Substitutions in an antibody Fv modelled against PqqD

PqqD from Pseudomonadota is a small peptide chaperone in the biosynthesis of pyrroloquinoline quinone. The site examined here lay across two helices, one carrying Thr48 and the other the acidic Asp84, Glu87 and Asp91, together with a nearby strand and loops.

Target sequence: MDNESSAPDQPTLHRAFHVNSHYRLQWEEAQQCHVLLYPEGMVRLSATATEILQRCLEPVTLSALVTRLCAAFADAPADVIAQDVEEFVADALQQGWLVDAG

Starting Fv: VH: QVQLKESGPGLVAPSQSLSITCTVSGFSLTSYRVNWIRQPPGKGLEWLGMILKRGVAHYNSALKSRLSITKDNSKSQVFLKMNSLQTDDTARYYCARLPDRFIIPDNSAYWGQGTLVTVSA VL: DIQMTQTTSSLSASLGDRVTISCRASHDIRNNLNWYQQKPDGTLKLLIYYASNLYSGVPSRFSGSGSGTDYSLTISNLEQEDVATYFCQQDVTSLLTFGGGTKLEIK

A model of the two together, with the target as the first chain:
């Protein structure tokens, strides 16, 4: 059970993160979607990615973010939402769209 | 070129388990989710579940107790297991990469050709 | 779970007609709705994503519309190649659901 777990420590479960100031979240009329705008271009966003990132404009913890999104997506089980959001946030941190507030 | 291909047993006896492998190419399983869908002959499409990039799976609630979806990223394979098969589980089983609102940008769909599974005594 | 209903299971129309296929969700799906075409040989293709966006390579005679719980696929100027079954599918959550399908035939 405790042996060779290669899962990283999760000491940051309550750490806050926010949208990287390198990007600006805005509606792009030509694209008919929200984008993350940066000096070299833009990243087109899905509606769900927009809803998540809009809640990350100010510092937020993963647990608070999941709670808010569960209220917004009441028709899905909370554990499904948590797993989806956790996956998105991990990707966004890796891509540099989100950064630790810290 | 994105491709998905299902490989399954063809014929399965009632009460036995089904195992199907989806082999993908042209994309990494660490970057995209993969869905399983089935279609009984002459009927509509039924979503069975999906496997997320990190290996967690979501399942159709009506079938969850009988389903297991797993994957091996290094082999580019996704696995569907379904227990306690009955004749009404006869269907063409597909794996597919569908539009995914958690992957940016992704407005595409790619379907495997499907594999027919017949459940018969 | 979110149920998707395509009330019309079979539809017959003439070449050149304008055809509308309806899809109703049990809950507000906020335009998270895709349309698929299944040709008689079983081949599945995406037509419309996010309720109204035409997928690349799909003829412009296909269009999607709707909001909330009510959505439609419209085929203008019906052609023989449009004989197929059409499915709606919601992805407002990661627990996906398909409608029952609408089979389109040319009379």
């Amino acid at each position: 059970m405790d042996n060779e777990s290669s899962a990283p420590d999760q000491p940051t479960l309550h750490r806050a993160f926010h949208v990287n100031s390198h990007y600006r979240l805005q509606w792009e009329e030509a694209q008919q979607c929200h984008v993350l705008l940066y000096p070299e271009g833009m990243v087109r966003l899905s509606a769900t990615a927009t809803e998540i990132l809009q809640r990350c404009l100010e510092p937020v913890t993963l647990s608070a973010l999941v709670t808010r999104l569960c209220a917004a997506f009441a028709d899905a089980p909370a554990d499904v939402i948590a797993q989806d959001v956790e996956e998105f946030v991990a990707d966004a941190l890796q891509q540099g769209w989100l950064v630790d507030a810290g | 070129q994105v491709q998905l291909k299902e490989s399954g047993p063809g014929l399965v006896a009632p009460s036995q388990s089904l195992s199907i492998t989806c082999t993908v190419s042209g994309f990494s399983l660490t970057s995209y989710r993969v869905n399983w869908i089935r279609q009984p002959p002459g009927k509509g499409l039924e979503w069975l579940g999906m496997i997320l990039k990190r290996g967690v799976a979501h399942y159709n609630s009506a079938l969850k107790s009988r389903l297991s979806i797993t994957k091996d990223n290094s082999k580019s394979q996704v696995f569907l297991k379904m227990n306690s098969l009955q004749t009404d589980d006869t269907a063409r089983y597909y794996c597919a990469r569908l539009p995914d609102r958690f992957i940016i940008p992704d407005n595409s769909a790619y379907w495997g050709q499907g594999t027919l599974v017949t459940v018969s005594a | 779970d979110i149920q998707m209903t395509q009330t019309t299971s079979s539809l017959s129309a003439s070449l050149g007609d304008r055809v509308t296929i309806s899809c109703r969700a049990s809950h507000d799906i906020r335009n998270n709705l895709n349309w698929y075409q299944q040709k008689p040989d079983g081949t599945l293709k995406l037509l419309i994503y996010y309720a109204s966006n035409l997928y690349s390579g799909v003829p412009s005679r296909f269009s999607g519309s709707g909001s909330g719980t009510d959505y439609s696929l419209t085929i203008s100027n019906l052609e023989q190649e449009d004989v197929a079954t059409y499915f709606c599918q919601q992805d407002v959550t990661s627990l996906l659901t398909f409608g029952g399908g609408t089979k389109l035939e040319i009379k």

The prefixes H: and L: mark the antibody's heavy and light chains, each numbered sequentially, and residues without a prefix belong to the target. All structures were models, and every verdict on binding was a prediction drawn from them rather than a measurement. Each mutant was built from, and compared with, the best design so far, called the template.

The first mutant combined H:threonine 30 to tyrosine, H:arginine 101 to proline and L:serine 94 to methionine. It outperformed the starting design in silico and became the template. In CDR-H3, proline gave up arginine's contacts with Thr48 but kept a backbone hydrogen bond to Ser46, while neighboring H:Phe102 gained a backbone pairing with Ser46. Proline may have stiffened the loop in a suitable shape, although its effect was not isolated. L:Met94 lay against Asp84, which lost its salt bridge to H:Arg33, and position H:30 made no steady contact before or after.

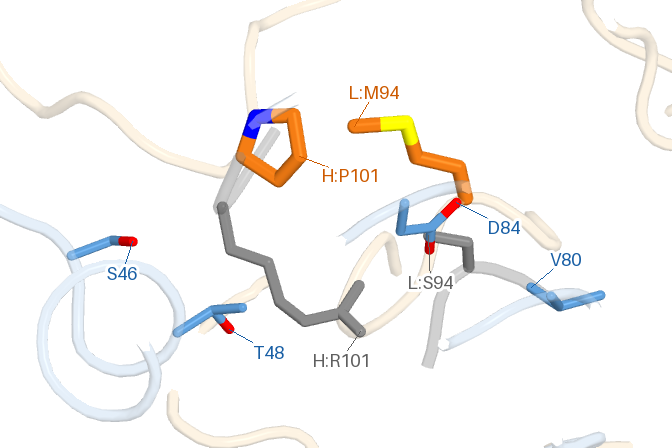
H:arginine 101 to proline and L:serine 94 to methionine near Ser46, Thr48 and Asp84, with old side chains gray, new ones orange and target residues blue. Dashes in these pictures mark polar contacts in a single prediction; the text follows the consensus of the predictions, so the two can differ.

Changing H:arginine 33 to leucine and L:histidine 27 to isoleucine was predicted to be very harmful. Isoleucine rested on Asp75 as histidine had, but leucine in CDR-H1 could not replace arginine's salt bridge to Glu87. H:Lys53 and H:Arg54 also lost contacts with that helix, suggesting that the missing charge loosened the surrounding interface.

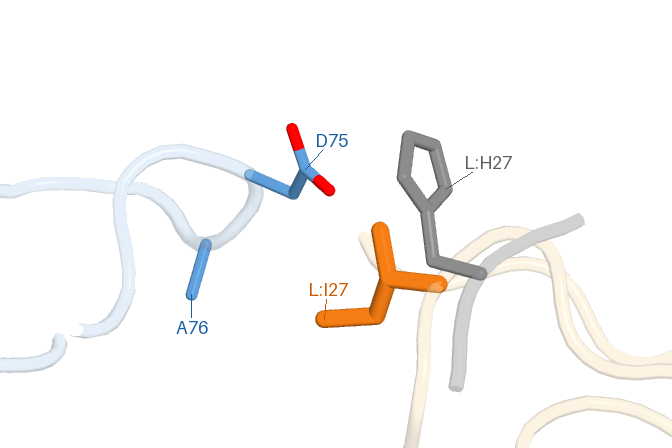
L:histidine 27 to isoleucine beside Asp75 and Ala76.

A mutant with H:alanine 57 to lysine, H:phenylalanine 102 to tyrosine and L:arginine 30 to threonine underperformed badly in silico. Tyrosine retained phenylalanine's contacts and added Ile52, but its hydroxyl may have been poorly suited to the largely nonpolar surface around Ala49 and Phe88. Threonine lost arginine's packing on Phe73, and lysine found no steady partner. The contacts did not single out a cause.

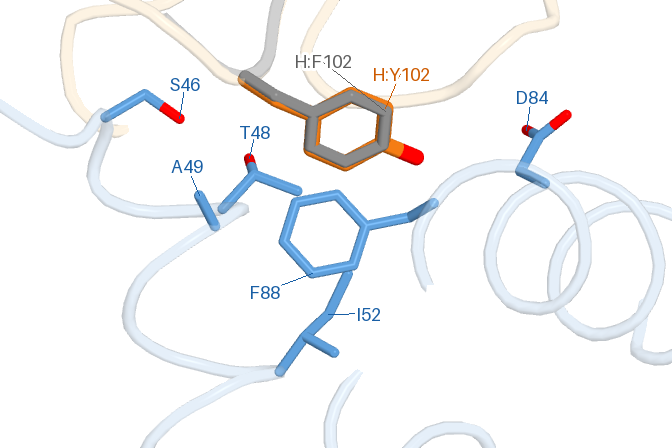
H:phenylalanine 102 to tyrosine among Thr48, Ala49, Ile52 and Phe88.

Pairing H:histidine 58 to asparagine with L:methionine 94 to serine gave a predicted gain, and both were carried forward. Asparagine in CDR-H2 kept only the hydrogen bond to Gln83, giving up histidine's packing and its bond to Asp84. The restored serine in CDR-L3 hydrogen-bonded to Asp84 through both side chain and backbone, and H:Arg33 recovered its salt bridge there. The two smaller residues may have left more room for polar partners around this carboxylate.

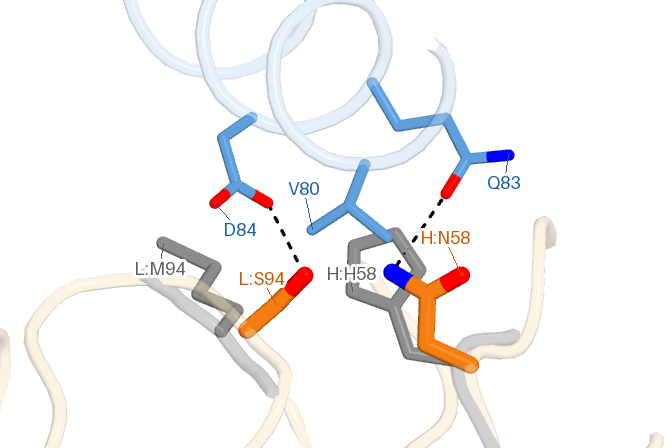
H:histidine 58 to asparagine and L:methionine 94 to serine near Val80, Gln83 and Asp84.

With H:arginine 33 to proline and L:arginine 30 to tyrosine, the Fv was expected to be a much weaker binder. Proline lost the salt bridges to Asp84 and Glu87. Tyrosine in CDR-L1 stayed against Phe73 but forfeited a salt bridge to Glu51. Both substitutions removed positive charge from an interface facing acidic residues, and the earlier loss of H:Arg33 made that position the likelier cause.

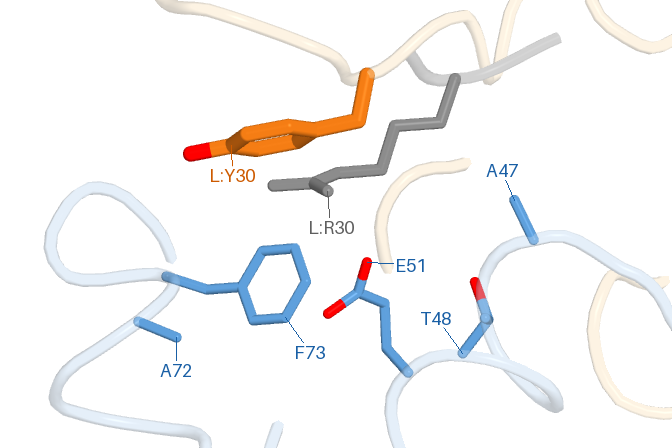
L:arginine 30 to tyrosine near Glu51 and Phe73.

The combination of H:leucine 52 to phenylalanine and L:serine 94 to leucine was predicted to be damaging. Phenylalanine covered Gln83 and Glu87 as leucine had. L:Leu94 kept the backbone bond to Asp84 but replaced the hydroxyl's bond with nonpolar packing on Asp84 and Glu87. As in the mutant that introduced methionine here, H:Arg33 lost Asp84, consistent with crowding around the acid.

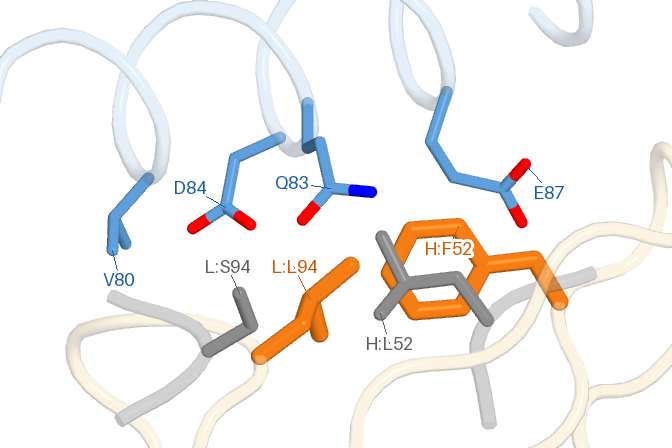
H:leucine 52 to phenylalanine and L:serine 94 to leucine near Gln83, Asp84 and Glu87.

Together, H:leucine 52 to histidine, H:proline 105 to glutamine and L:arginine 30 to glutamate were predicted to be tolerated, with no gain, and the template stayed. Histidine added a hydrogen bond to Glu87, and glutamine bonded to the backbone of Arg44, where proline had only packed. Glutamate, however, left Phe73 and put a like charge near Glu51. These effects may have cancelled.

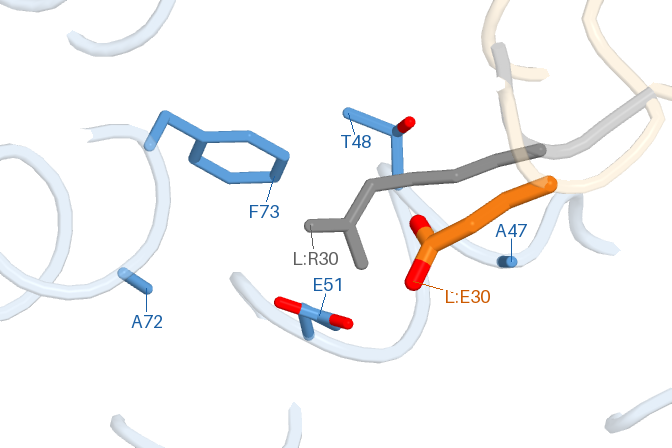
L:arginine 30 to glutamate near Ala47, Glu51 and Phe73.

Introducing H:arginine at 58, L:tyrosine at 93 and L:aspartate at 94, in place of asparagine, threonine and serine respectively, produced a large predicted loss. Arginine added a salt bridge to Asp84, and tyrosine packed on Phe73, Ala76 and Ile81, which threonine had at most grazed. Aspartate lost serine's bonds to Asp84 and was probably repelled by it. The added contacts evidently did not compensate.

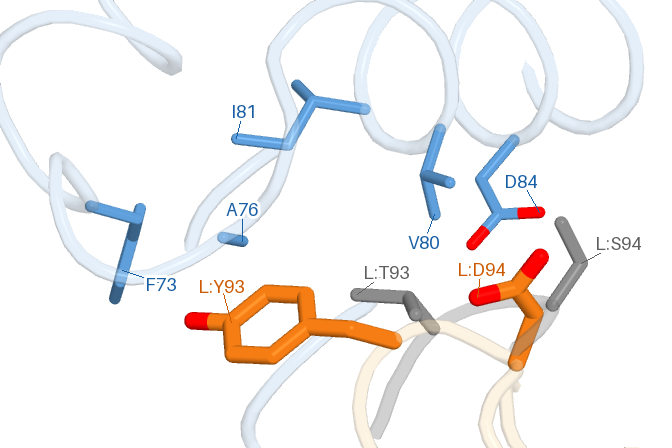
L:threonine 93 to tyrosine and L:serine 94 to aspartate near Phe73, Ala76, Ile81 and Asp84.

The mutant carrying H:lysine 53 to arginine, H:asparagine 58 to serine and L:arginine 30 to glycine underperformed in silico. Arginine kept lysine's salt bridge to Asp91 and added one to Glu87. Serine lost the hydrogen bond to Gln83, while glycine surrendered both Glu51 and Phe73. Leaving Phe73 uncovered may have contributed, though the glutamate mutant had done so without a net loss.

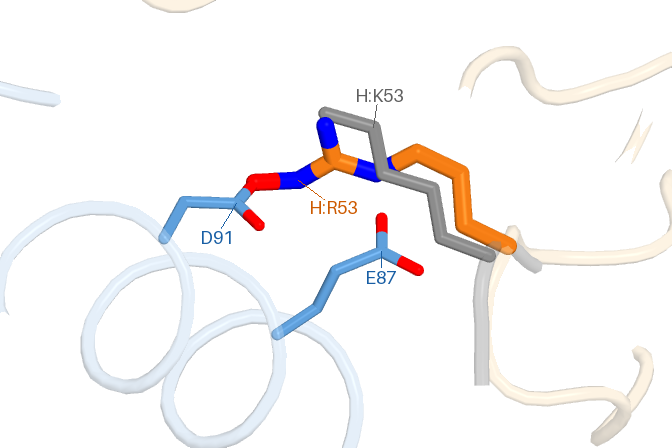
H:lysine 53 to arginine beside Glu87 and Asp91.

Substituting H:valine 56 to alanine and L:serine 94 to histidine was predicted to be severely damaging. Alanine still touched Gln83, and histidine preserved the hydrogen bonds to Asp84, so the local contacts explained little. Elsewhere, H:Asn58 lost its bond to Gln83 and H:Ile104 its backbone pairing with Arg44. Accommodating the ring may have disturbed the wider fit.

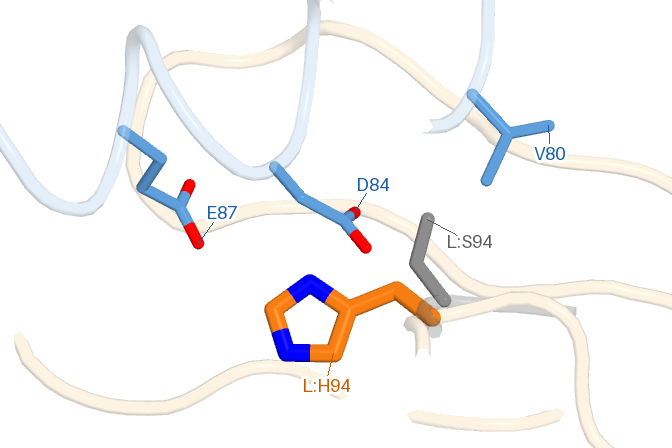
L:serine 94 to histidine near Val80, Asp84 and Glu87.

The substitutions L:tyrosine 50 to tryptophan and L:threonine 93 to valine left predicted binding about the same and were not retained. Tryptophan in CDR-L2 spread over Cys33, Arg44, Leu45 and Ser46 but lost tyrosine's hydrogen bond to the Ala47 backbone. Valine sat more closely on Ala76 and Val80, while H:Phe102 lost its backbone bonds to Ser46. Extra packing seemed to have been traded for hydrogen bonding.

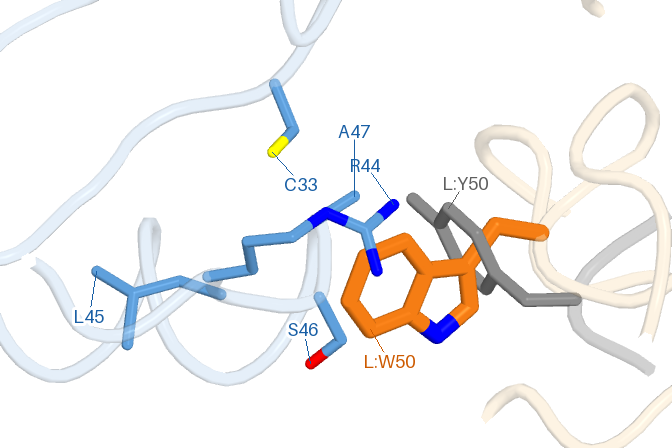
L:tyrosine 50 to tryptophan near Cys33, Arg44, Leu45, Ser46 and Ala47.

Combining L:arginine 30 to tyrosine with L:aspartate 91 to glycine was predicted to be harmless, though not helpful enough to replace the template. Tyrosine again kept Phe73 and lost Glu51, and position L:91 had no steady contact in either form. The Glu51 salt bridge therefore appeared dispensable, which pointed to H:Pro33 as the cause of the earlier loss with this tyrosine.

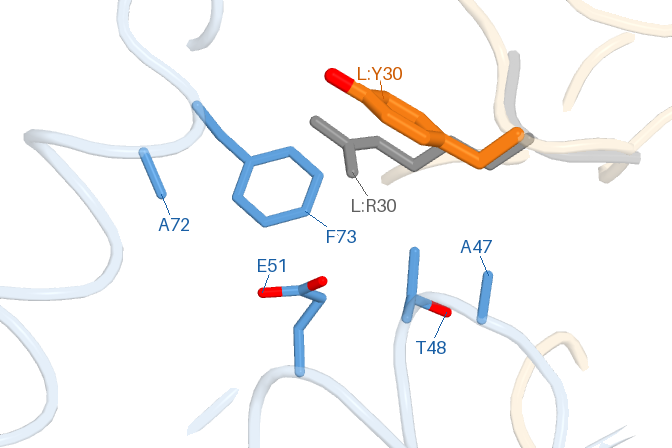
L:arginine 30 to tyrosine near Ala47, Glu51 and Phe73.

A mutant with H:asparagine 58 to serine and L:threonine 93 to valine performed on a par with the template in silico and was set aside. Serine gave up the bond to Gln83, and valine's nonpolar side chain settled on Ala76 and Val80. Unless these effects offset each other, the bond mattered little, and the earlier loss with H:Ser58 arose more probably from H:Arg53 or L:Gly30.

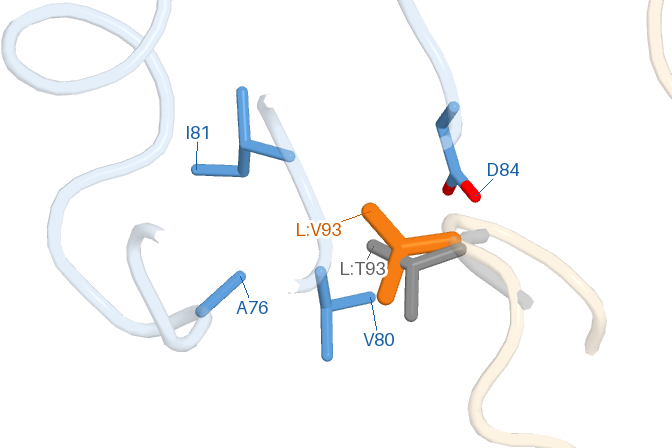
L:threonine 93 to valine near Ala76, Val80 and Ile81.

After H:arginine 33 to leucine and L:serine 94 to glutamate, the Fv was expected to be a far weaker binder. The complex could not be modelled with confidence, so no new contacts could be assigned. In the template both residues had bonded to Asp84, and removing a positive charge while adding a negative one would plausibly disfavor that contact.

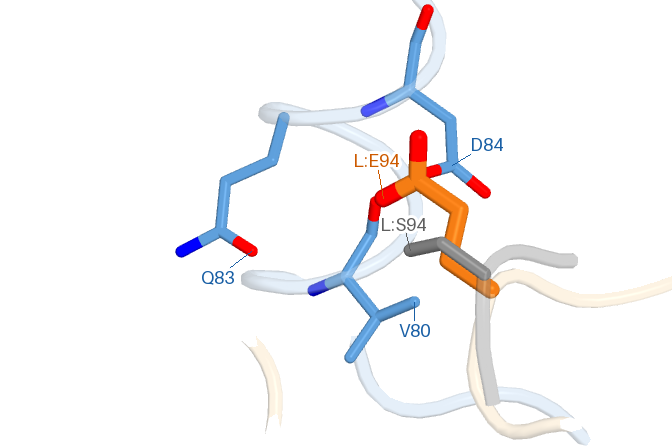
L:serine 94 to glutamate near Gln83 and Asp84, with the mutant laid onto the template's pose.

The pair H:proline 105 to asparagine and L:arginine 30 to tyrosine was predicted to be advantageous and formed the new template. Asparagine kept proline's packing on Arg44 and added hydrogen bonds to the backbone of Met42 and Arg44. H:Ile103 gained Val43 and Trp97, L:Asn53 bonded to Arg44, and L:Asn32 lost a bond to Thr48. Tyrosine, still on Phe73, had brought no gain in earlier combinations, so asparagine was the likelier contributor. Its short amide may have suited the target's strand, although the longer glutamine had made similar contacts in a mutant with no net gain.

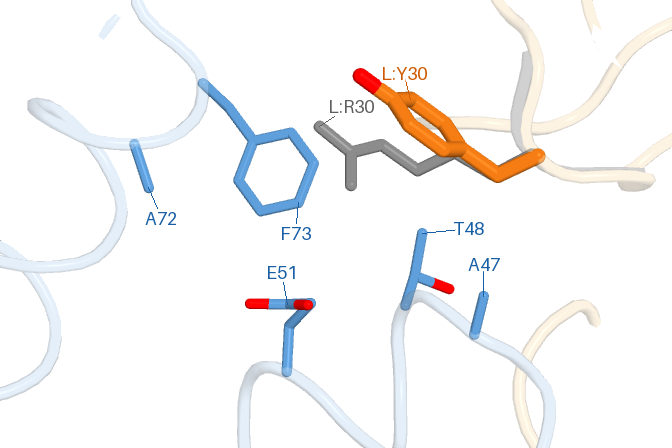
L:arginine 30 to tyrosine near Thr48, Glu51 and Phe73.

Changing H:leucine 52 to arginine and L:leucine 95 to isoleucine brought neither a predicted gain nor a loss, so the template was kept. Arginine added salt bridges to Asp84 and Glu87, while isoleucine held Val80 but lost Pro77. H:Arg33 no longer packed on Glu87, and L:Ser94 lost its backbone bond to Asp84. The new arginine may have competed for acids that already had partners.

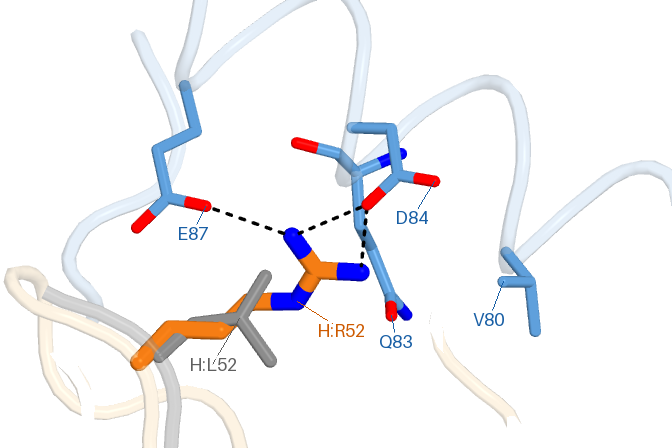
H:leucine 52 to arginine near Gln83, Asp84 and Glu87.

The combination of H:arginine 33 to histidine, H:asparagine 105 to phenylalanine and L:serine 94 to lysine was predicted to be highly damaging. No reliable pose was obtained. Histidine is shorter than arginine and mostly uncharged, phenylalanine lacks asparagine's amide, and lysine is much longer than serine. Any of these could have disrupted the template's polar contacts with the acidic helix or the strand.

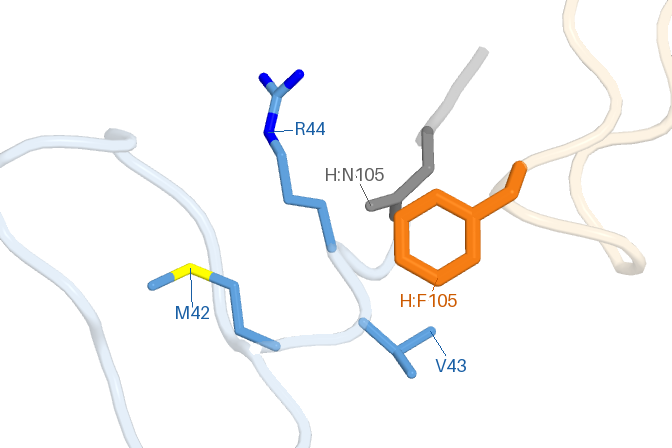
H:asparagine 105 to phenylalanine near Met42, Val43 and Arg44, with the mutant laid onto the template's pose.

With H:valine 56 to phenylalanine and L:serine 94 to isoleucine, the mutant underperformed sharply in silico. The Fv shifted on the target, placing phenylalanine on Asp9 instead of Gln83 and isoleucine on Leu13 instead of Asp84. Added bulk at either position may have made the former pose unfavorable.

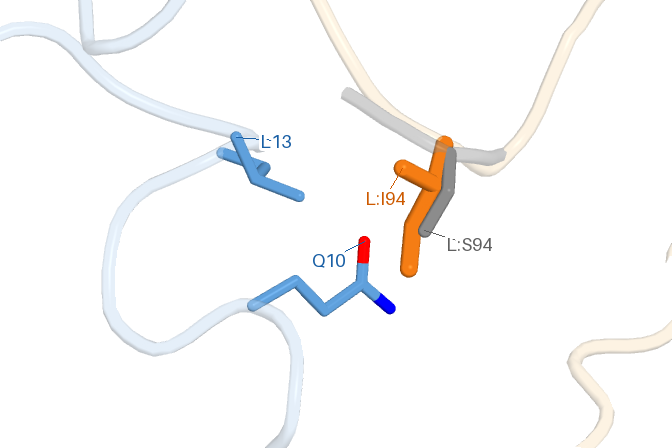
L:serine 94 to isoleucine near Gln10 and Leu13, with the template laid onto the new pose.

The best design overall carried H:threonine 30 to tyrosine, H:histidine 58 to asparagine, H:arginine 101 to proline, H:proline 105 to asparagine and L:arginine 30 to tyrosine. It was expected to be a much stronger binder than the starting Fv, and its interface was modelled with confidence.

Final Fv: VH: QVQLKESGPGLVAPSQSLSITCTVSGFSLYSYRVNWIRQPPGKGLEWLGMILKRGVANYNSALKSRLSITKDNSKSQVFLKMNSLQTDDTARYYCARLPDPFIINDNSAYWGQGTLVTVSA VL: DIQMTQTTSSLSASLGDRVTISCRASHDIYNNLNWYQQKPDGTLKLLIYYASNLYSGVPSRFSGSGSGTDYSLTISNLEQEDVATYFCQQDVTSLLTFGGGTKLEIK

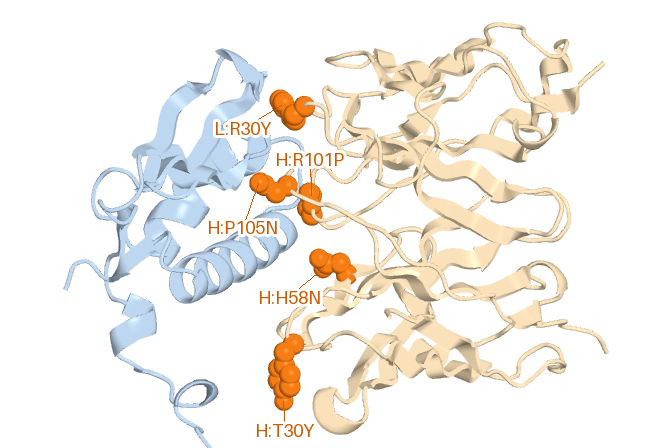
The final complex, with the target pale blue, the Fv pale orange and side chains that differ from the start shown as orange spheres.

The predictions favored an Fv that met the acidic helix with arginine at H:33, bridging Asp84 and Glu87, and a small hydroxyl-bearing serine at L:94, bonding to Asp84. H:Lys53 paired with Asp91 and H:Asn58 with Gln83. In CDR-H3, the favored arrangement was proline at H:101, phenylalanine at H:102 against Ala49, Ile52 and Phe88, isoleucines at H:103 and H:104 along the strand, and asparagine at H:105 bonding to its backbone. Tyrosine at L:30 covered Phe73 without needing a charge, while H:52, H:58 and L:93 accepted some variation. Because substitutions were always made in combination, these assignments remained inferences. The predictions argued most consistently against replacing H:Arg33 or putting charged or bulky residues at L:94, and they showed no advantage in adding further salt bridges to acids that were already paired.